Side-chain changes in a nanobody designed against a tRNA synthetase RNA-binding protein

The starting design was a 119-residue nanobody modelled against a tRNA synthetase RNA-binding protein from Betaproteobacteria, or possibly one domain of it. All structures and binding effects were predicted by computation, and none was measured.

Target sequence: MSKARLAAGADDDKVRLDKWLWAARFYKTRQLAHEALELGRVLVGGERVKGSRVAKEGDQLLIRIERLEYKVTILALATQRRPAREAQLLYSESAESVTAREHQIALQKAEHASYPHGDGRPTKKARRDISRFKDSW

Starting nanobody: EVQLVESGGGLVQPGGSLRLSCAASGFDMNYHFLSWVRQAPGKGLEWVATIMPVGDRIDYVDSVKGRFTISRDNAKKSLYLQMNSLRAEDTAVYYCAKTNYFTGRIYSRGQGTLVTVSS

In silico complex, binder last:
């Protein structure tokens, strides 16, 4: 954070929610984030919003990605996509939200293990995709 | 009714130490970035340090790294700045601030506490 940045931050705080979702690394591109908002996969305060919605600090988001849910509160606005470790500082997520998502992941793994297939085994790709989903972003 | 009240400033010789405190009220510290910023006489504001609302992530301006330590105690609603090895160029009014670390926006700050480093 620089001296020039302190002065500039006072003047320009409007950030669209699609840009914020991309900056926070929930989606790989702004276009994907915009599409998710238009399809109702991201709710603000429990309500569907237009893709043009402006992000506000304190917004409570429900974000649905591939049958997983993230319940987060916006802590800070950002105009640039940050490395994964820094992106996590843009929001807070309750322990209840994390636990619920981990439980859903475990249910999906149990469902795959019990499902009859040709040889009865889940594929390597399916297991890698599940275990790496959040970590790779 | 956000209130931030700084204390602990004073006159100190070069190489000396001071510890600044900030009493915070009117907001939940668990959800806010807190910073120290300073203003030397006749100059603009300079960011000094930020501490994250959760975890132990801390960032400093290069000129104070290794000399200053920011800390927070959310239960006591307090922010601290330990300043060691003080130099004349550290002379400034120091402000405790609620900030957005990524944009540089200052949402609120106190009235400040004066630190003078002089022989």

Residues were numbered sequentially along each chain, without an antibody numbering scheme. Of the binder's three loops, CDR1 set Tyr31 and Phe33 against target Leu75 and Ala76, while CDR2 placed Arg57 by the target helix bearing Glu86 and Leu89. In CDR3, Phe102 lay on target Ala76, Leu89 and Leu90, Asn100 hydrogen-bonded to the backbone of target Leu77, and Arg105 and Tyr107 engaged target Asp13 and Glu57. Binder Ile106 joined framework residues Val37 and Trp47 around target Leu6. Each step altered the best binder so far, called the reference, and was compared with it.

(1) Tyr31Met replaced a CDR1 ring that rested on target Leu75. Predicted binding was greatly improved, and the variant became the reference. The methionine reached target Thr73 as well as Leu75, and binder Val54 gained contacts with target Leu75 and Ser92. A flexible, nonpolar chain may have fitted this surface better than tyrosine, letting the neighbouring loop settle.

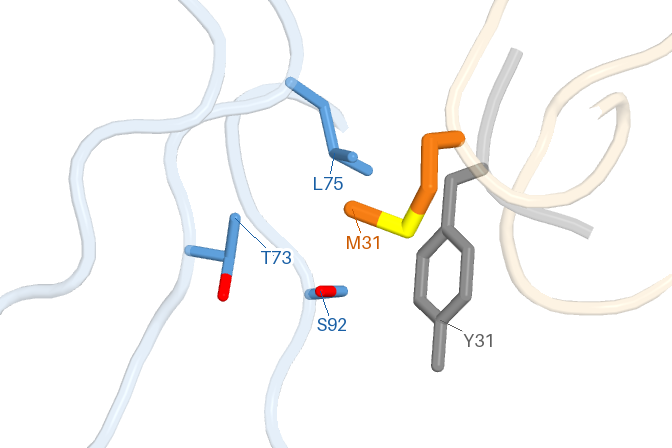
Tyr31Met beside target Thr73, Leu75 and Ser92, with the old side chain gray, the new one orange and target residues blue. Only one of the repeated predictions is pictured each time, with dashes for its possible hydrogen bonds; some don't hold up in repeat predictions, and the text doesn't count them.

(2) Met31Phe + Arg57Phe + Tyr107Arg altered all three loops. Met31 had touched target Thr73 and Leu75, Arg57 had lain on target Leu89, and Tyr107 had hydrogen-bonded to target Glu57. Predicted binding was essentially unchanged, so the reference stood. Phe31 met target Glu57, Gly58 and Thr73, Phe57 stayed on target Leu89, and Arg107 formed a salt bridge with target Glu57. Binder Val54 lost its contacts, so gains and losses may have cancelled.

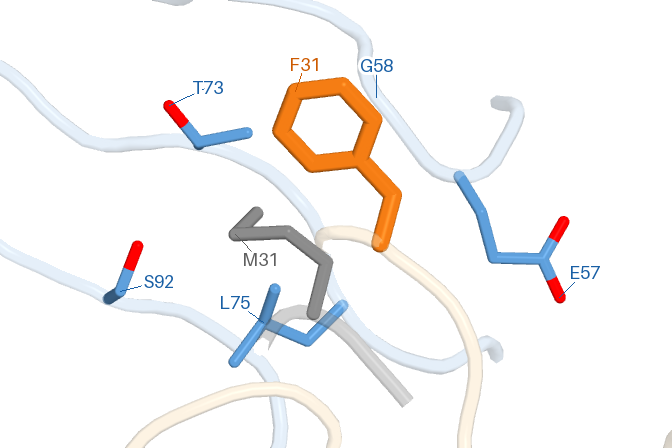
Met31Phe with target Glu57, Gly58, Thr73, Leu75 and Ser92.

(3) Gly104Asp + Tyr107Met changed a glycine that grazed the target's N-terminal segment and the tyrosine bonded to target Glu57. The modelled interface deteriorated sharply, and the pair was dropped. The binder could not be placed reliably. Losing the hydrogen bond or pressing a carboxylate against that segment could each have been costly.

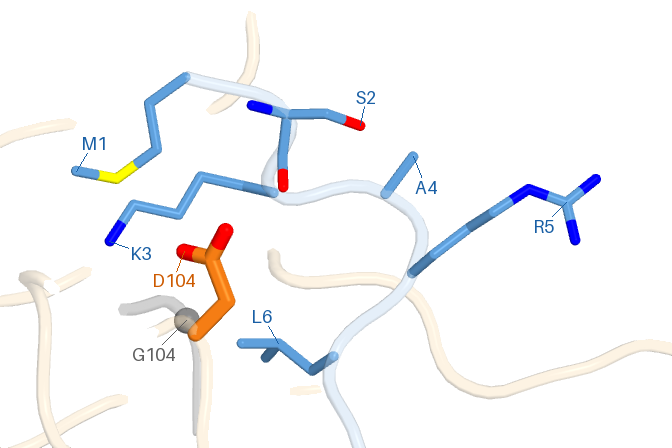
Gly104Asp alongside target residues Met1 to Leu6.

(4) Tyr101Phe + Phe102Trp + Arg105Ile was confined to CDR3. Tyr101 had touched target Met1, Phe102 had covered target Ala76, Leu89 and Leu90, and Arg105 had met target Asp12 and bonded to the Asp11 backbone. Predicted binding was greatly reduced, and the reference was kept. No dependable pose emerged, although tryptophan's bulk and isoleucine's poor match to an acidic stretch were plausible causes.

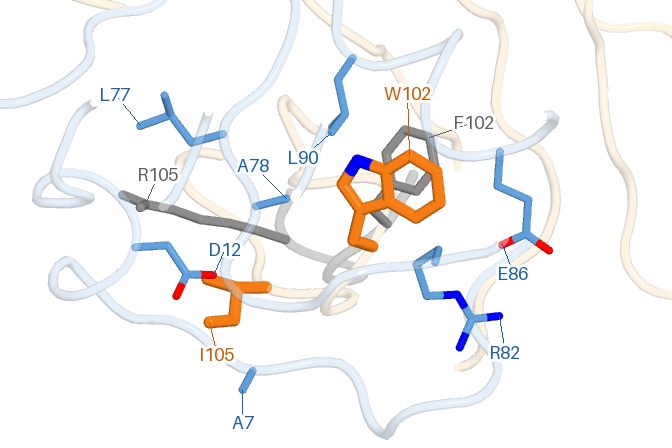
Phe102Trp and Arg105Ile among target residues including Asp12, Arg82, Glu86 and Leu90.

(5) Met52Ile + Arg57Phe exchanged two CDR2 residues that both touched target Leu89. The modelled interface improved, and both changes were carried forward. Both new side chains remained on that leucine, and binder Arg105 gained a salt bridge with target Asp13. More hydrophobic surroundings probably suited the leucine, but neither change could be credited alone.

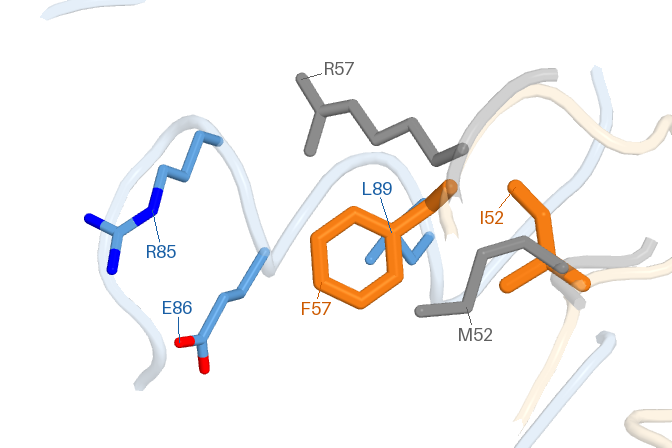
Met52Ile and Arg57Phe near target Arg85, Glu86 and Leu89.

(6) Ile106Leu substituted an isomer for a CDR3 residue lying against target Leu6. Predicted binding stayed about level, and isoleucine was retained. Leucine made the same contact, suggesting that the exact branching mattered little here.

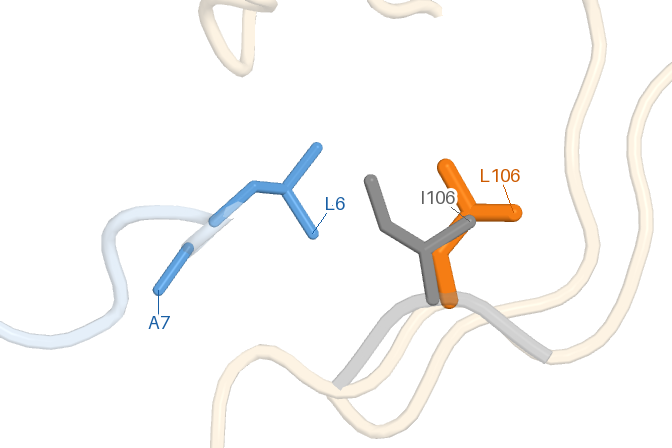
Ile106Leu next to target Leu6 and Ala7.

(7) Phe33Leu removed a CDR1 ring spanning target Leu75, Ala76 and Leu89. This step markedly reduced predicted binding and was not adopted. The pose became too uncertain to interpret, though leucine's shape may have fitted this patch poorly.

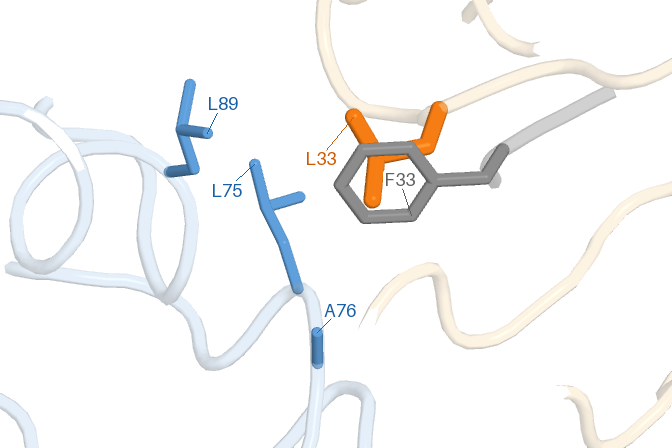
Phe33Leu with target Leu75, Ala76 and Leu89.

(8) Asn30Asp + Met31Tyr + Asp56Asn altered two loop residues without stable target contacts, together with the methionine on target Thr73 and Leu75. Predicted binding was reduced, leaving the reference in place. Tyr31 touched target Leu75 and Ser92 but missed Thr73, and binder Phe33 came away from target Leu89. This agreed with the preference for methionine in step 1, although the other changes may have contributed.

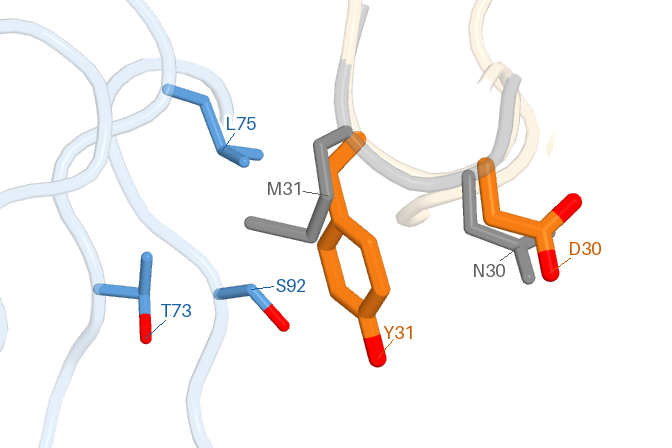
Asn30Asp and Met31Tyr with target Thr73, Leu75 and Ser92.

(9) Tyr101Leu replaced the CDR3 ring that leaned on target Met1. The modelled interface deteriorated severely, so tyrosine stayed. The binder shifted, and the leucine only brushed target Trp137. The tyrosine may have helped to orient the binder against the target's N-terminus.

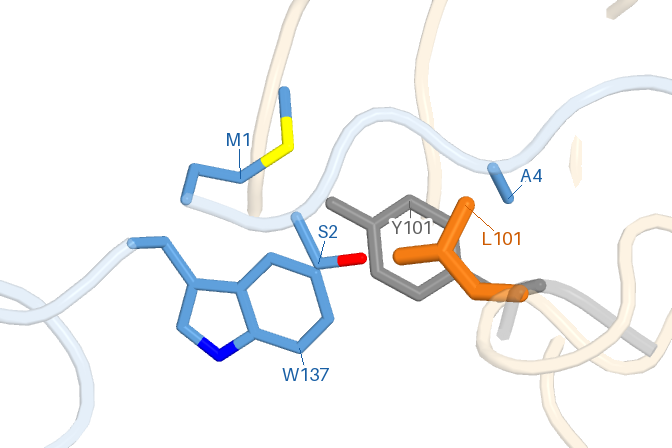
Tyr101Leu with target Met1, Ser2, Ala4 and Trp137.

(10) Asp59Gly + Phe102Tyr changed a CDR2 residue with no lasting target contact and the ring seated on target Ala76, Arg82, Leu89 and Leu90. A large reduction in predicted binding followed, and neither change was kept. In a shifted pose, Tyr102 hydrogen-bonded to the backbone of target Glu86 but left Leu89, while binder Trp47 lost target Leu6. Accommodating the hydroxyl may have displaced the ring, though glycine could also have loosened CDR2.

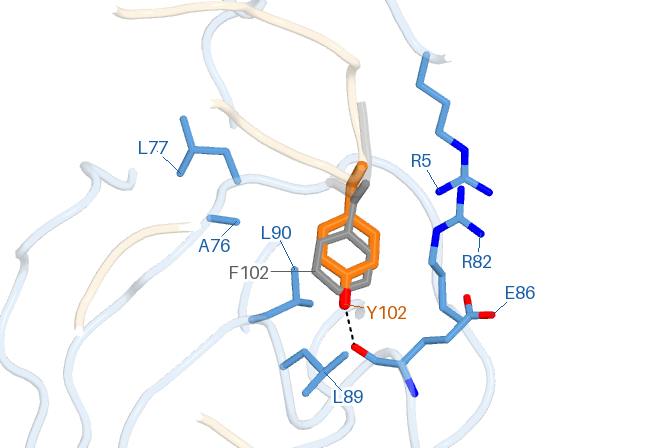
Phe102Tyr among target residues including Ala76, Arg82, Glu86, Leu89 and Leu90.

(11) Phe33Gly + Phe102Met + Arg105Lys replaced both rings on the patch around target Ala76 and Leu89, along with the arginine salt-bridged to target Asp13. Predicted binding was much reduced, and the reference stood. No trustworthy placement was obtained, but the loss of so much nonpolar surface offered a likely explanation.

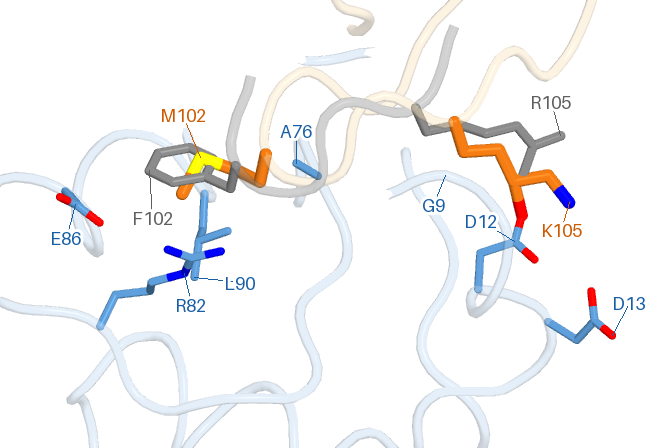
Phe102Met and Arg105Lys with target residues including Asp12, Asp13, Ala76, Arg82 and Leu90.

(12) Phe33Ile + Gly55Lys + Gly104Lys involved one position in each loop. Phe33 had covered target Leu75, Ala76 and Leu89, Gly55 had lacked a steady partner, and Gly104 had shared a backbone hydrogen bond with target Ala7. Predicted binding was improved, and this variant became the reference. The pose shifted, leaving Ile33 only skimming target Leu75 and Ala76 and setting Lys104 on target Leu6. Lys55 lay across target Leu75 and Leu89 and hydrogen-bonded to the backbone of target Gln88 and Tyr91. Its hydrocarbon stem and amino tip may have compensated for the missing ring, although this was not tested separately.

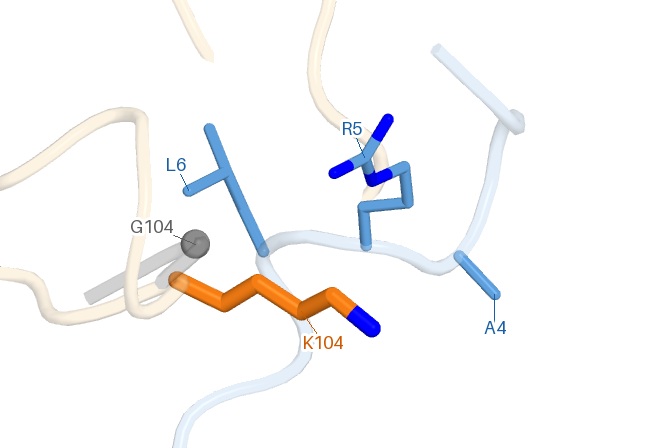
Gly104Lys beside target Ala4, Arg5 and Leu6.

(13) Phe102Gln + Tyr107His exchanged the ring on target Ala76, Arg82, Leu89 and Leu90 and the partner of target Glu57. The modelled interface deteriorated greatly, and the changes were discarded. His107 preserved the hydrogen bond, but the binder moved, and Gln102 instead met target Ala78, Thr79 and Gln80. Placing a polar amide at a largely hydrophobic site seemed the likelier cause.

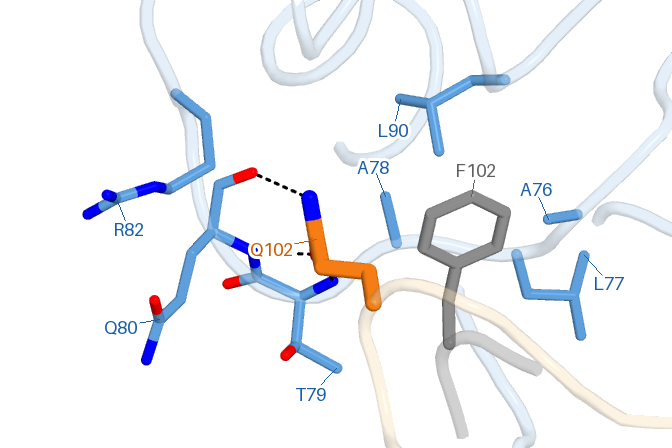
Phe102Gln with target Ala76 to Gln80, Arg82 and Leu90.

(14) Ile52Tyr enlarged a CDR2 residue that made only glancing contact with target Leu75 and Leu89. Predicted binding fell steeply, and isoleucine was kept. The tyrosine reached target Leu89, while target Leu75 lost binder Lys55 and gained binder Pro53. The ring may have crowded a space that had accommodated methionine or isoleucine.

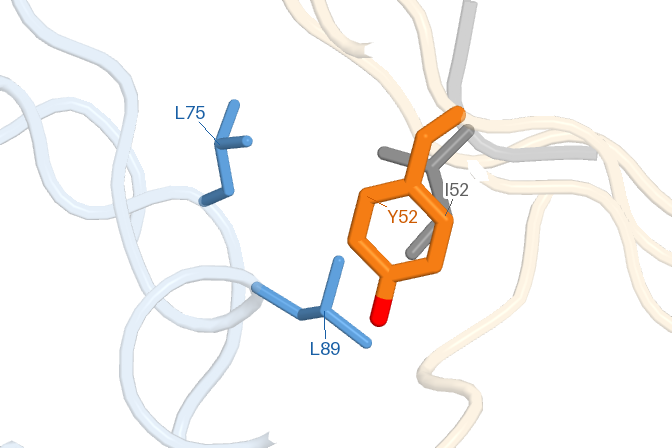
Ile52Tyr near target Leu75 and Leu89.

(15) Lys104Gly removed a CDR3 side chain resting on target Leu6. Predicted binding was practically unchanged, and the reference kept its lysine. The pose shifted, with glycine only lightly touching target Arg5 and Leu6. The gain in step 12 therefore probably came from binder Ile33, Lys55 or both.

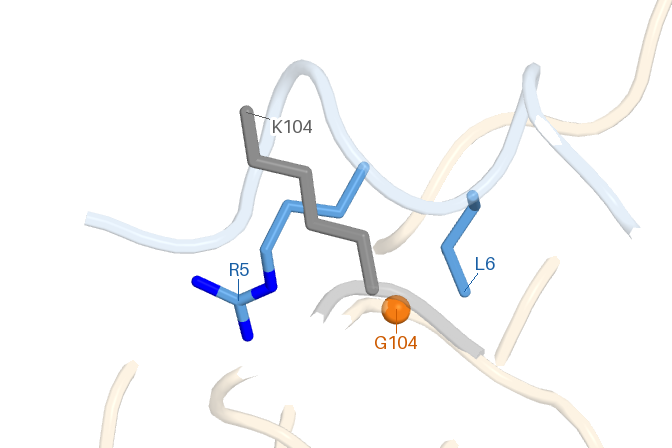
Lys104Gly beside target Arg5 and Leu6.

(16) Phe57Pro + Asn100Thr replaced a CDR2 ring on target Leu89 and the CDR3 amide bonded to the backbone of target Leu77. The modelled interface deteriorated substantially, and the reference was retained. No reliable pose was available to show why. Proline may have distorted its loop, or threonine may have been too short to keep the bond.

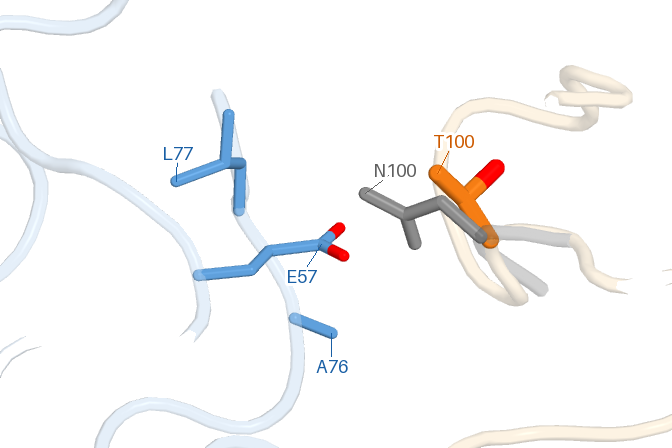
Asn100Thr with target Glu57, Ala76 and Leu77, the variant superimposed on the reference pose.

The best design overall was that of step 12, whose predicted binding was greatly improved over the start. It carried Tyr31Met + Phe33Ile + Met52Ile + Gly55Lys + Arg57Phe + Gly104Lys, and its interface was modelled with confidence.

Final nanobody: EVQLVESGGGLVQPGGSLRLSCAASGFDMNMHILSWVRQAPGKGLEWVATIIPVKDFIDYVDSVKGRFTISRDNAKKSLYLQMNSLRAEDTAVYYCAKTNYFTKRIYSRGQGTLVTVSS

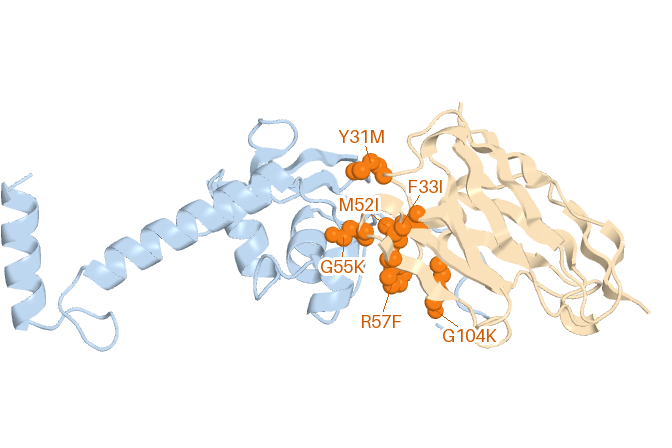
The final complex, with the target pale blue, the binder pale orange and side chains differing from the start as orange spheres.

Taken together, the predictions favored nonpolar coverage of target Leu75, Ala76, Leu89 and Leu90. On the binder, this meant phenylalanine at 102, methionine in preference to tyrosine at 31, valine at 54, and isoleucine at 52 paired with phenylalanine at 57. Lysine at 55, favored together with isoleucine at 33, combined packing with hydrogen bonds to the target backbone. Framework Val37 and Trp47 covered target Leu6, and binder Asn100 and Tyr107 supplied hydrogen bonds to target Leu77 and Glu57, although none of these four was varied alone. Binder position 104 accepted glycine or lysine, and 106 accepted leucine or isoleucine.

The clearest changes to avoid, in the designs where they were tried, were Phe33Leu, Ile52Tyr and Tyr101Leu. Every variant that replaced binder Phe102 also had much lower predicted binding, always alongside other changes, and even when the replacement made new hydrogen bonds.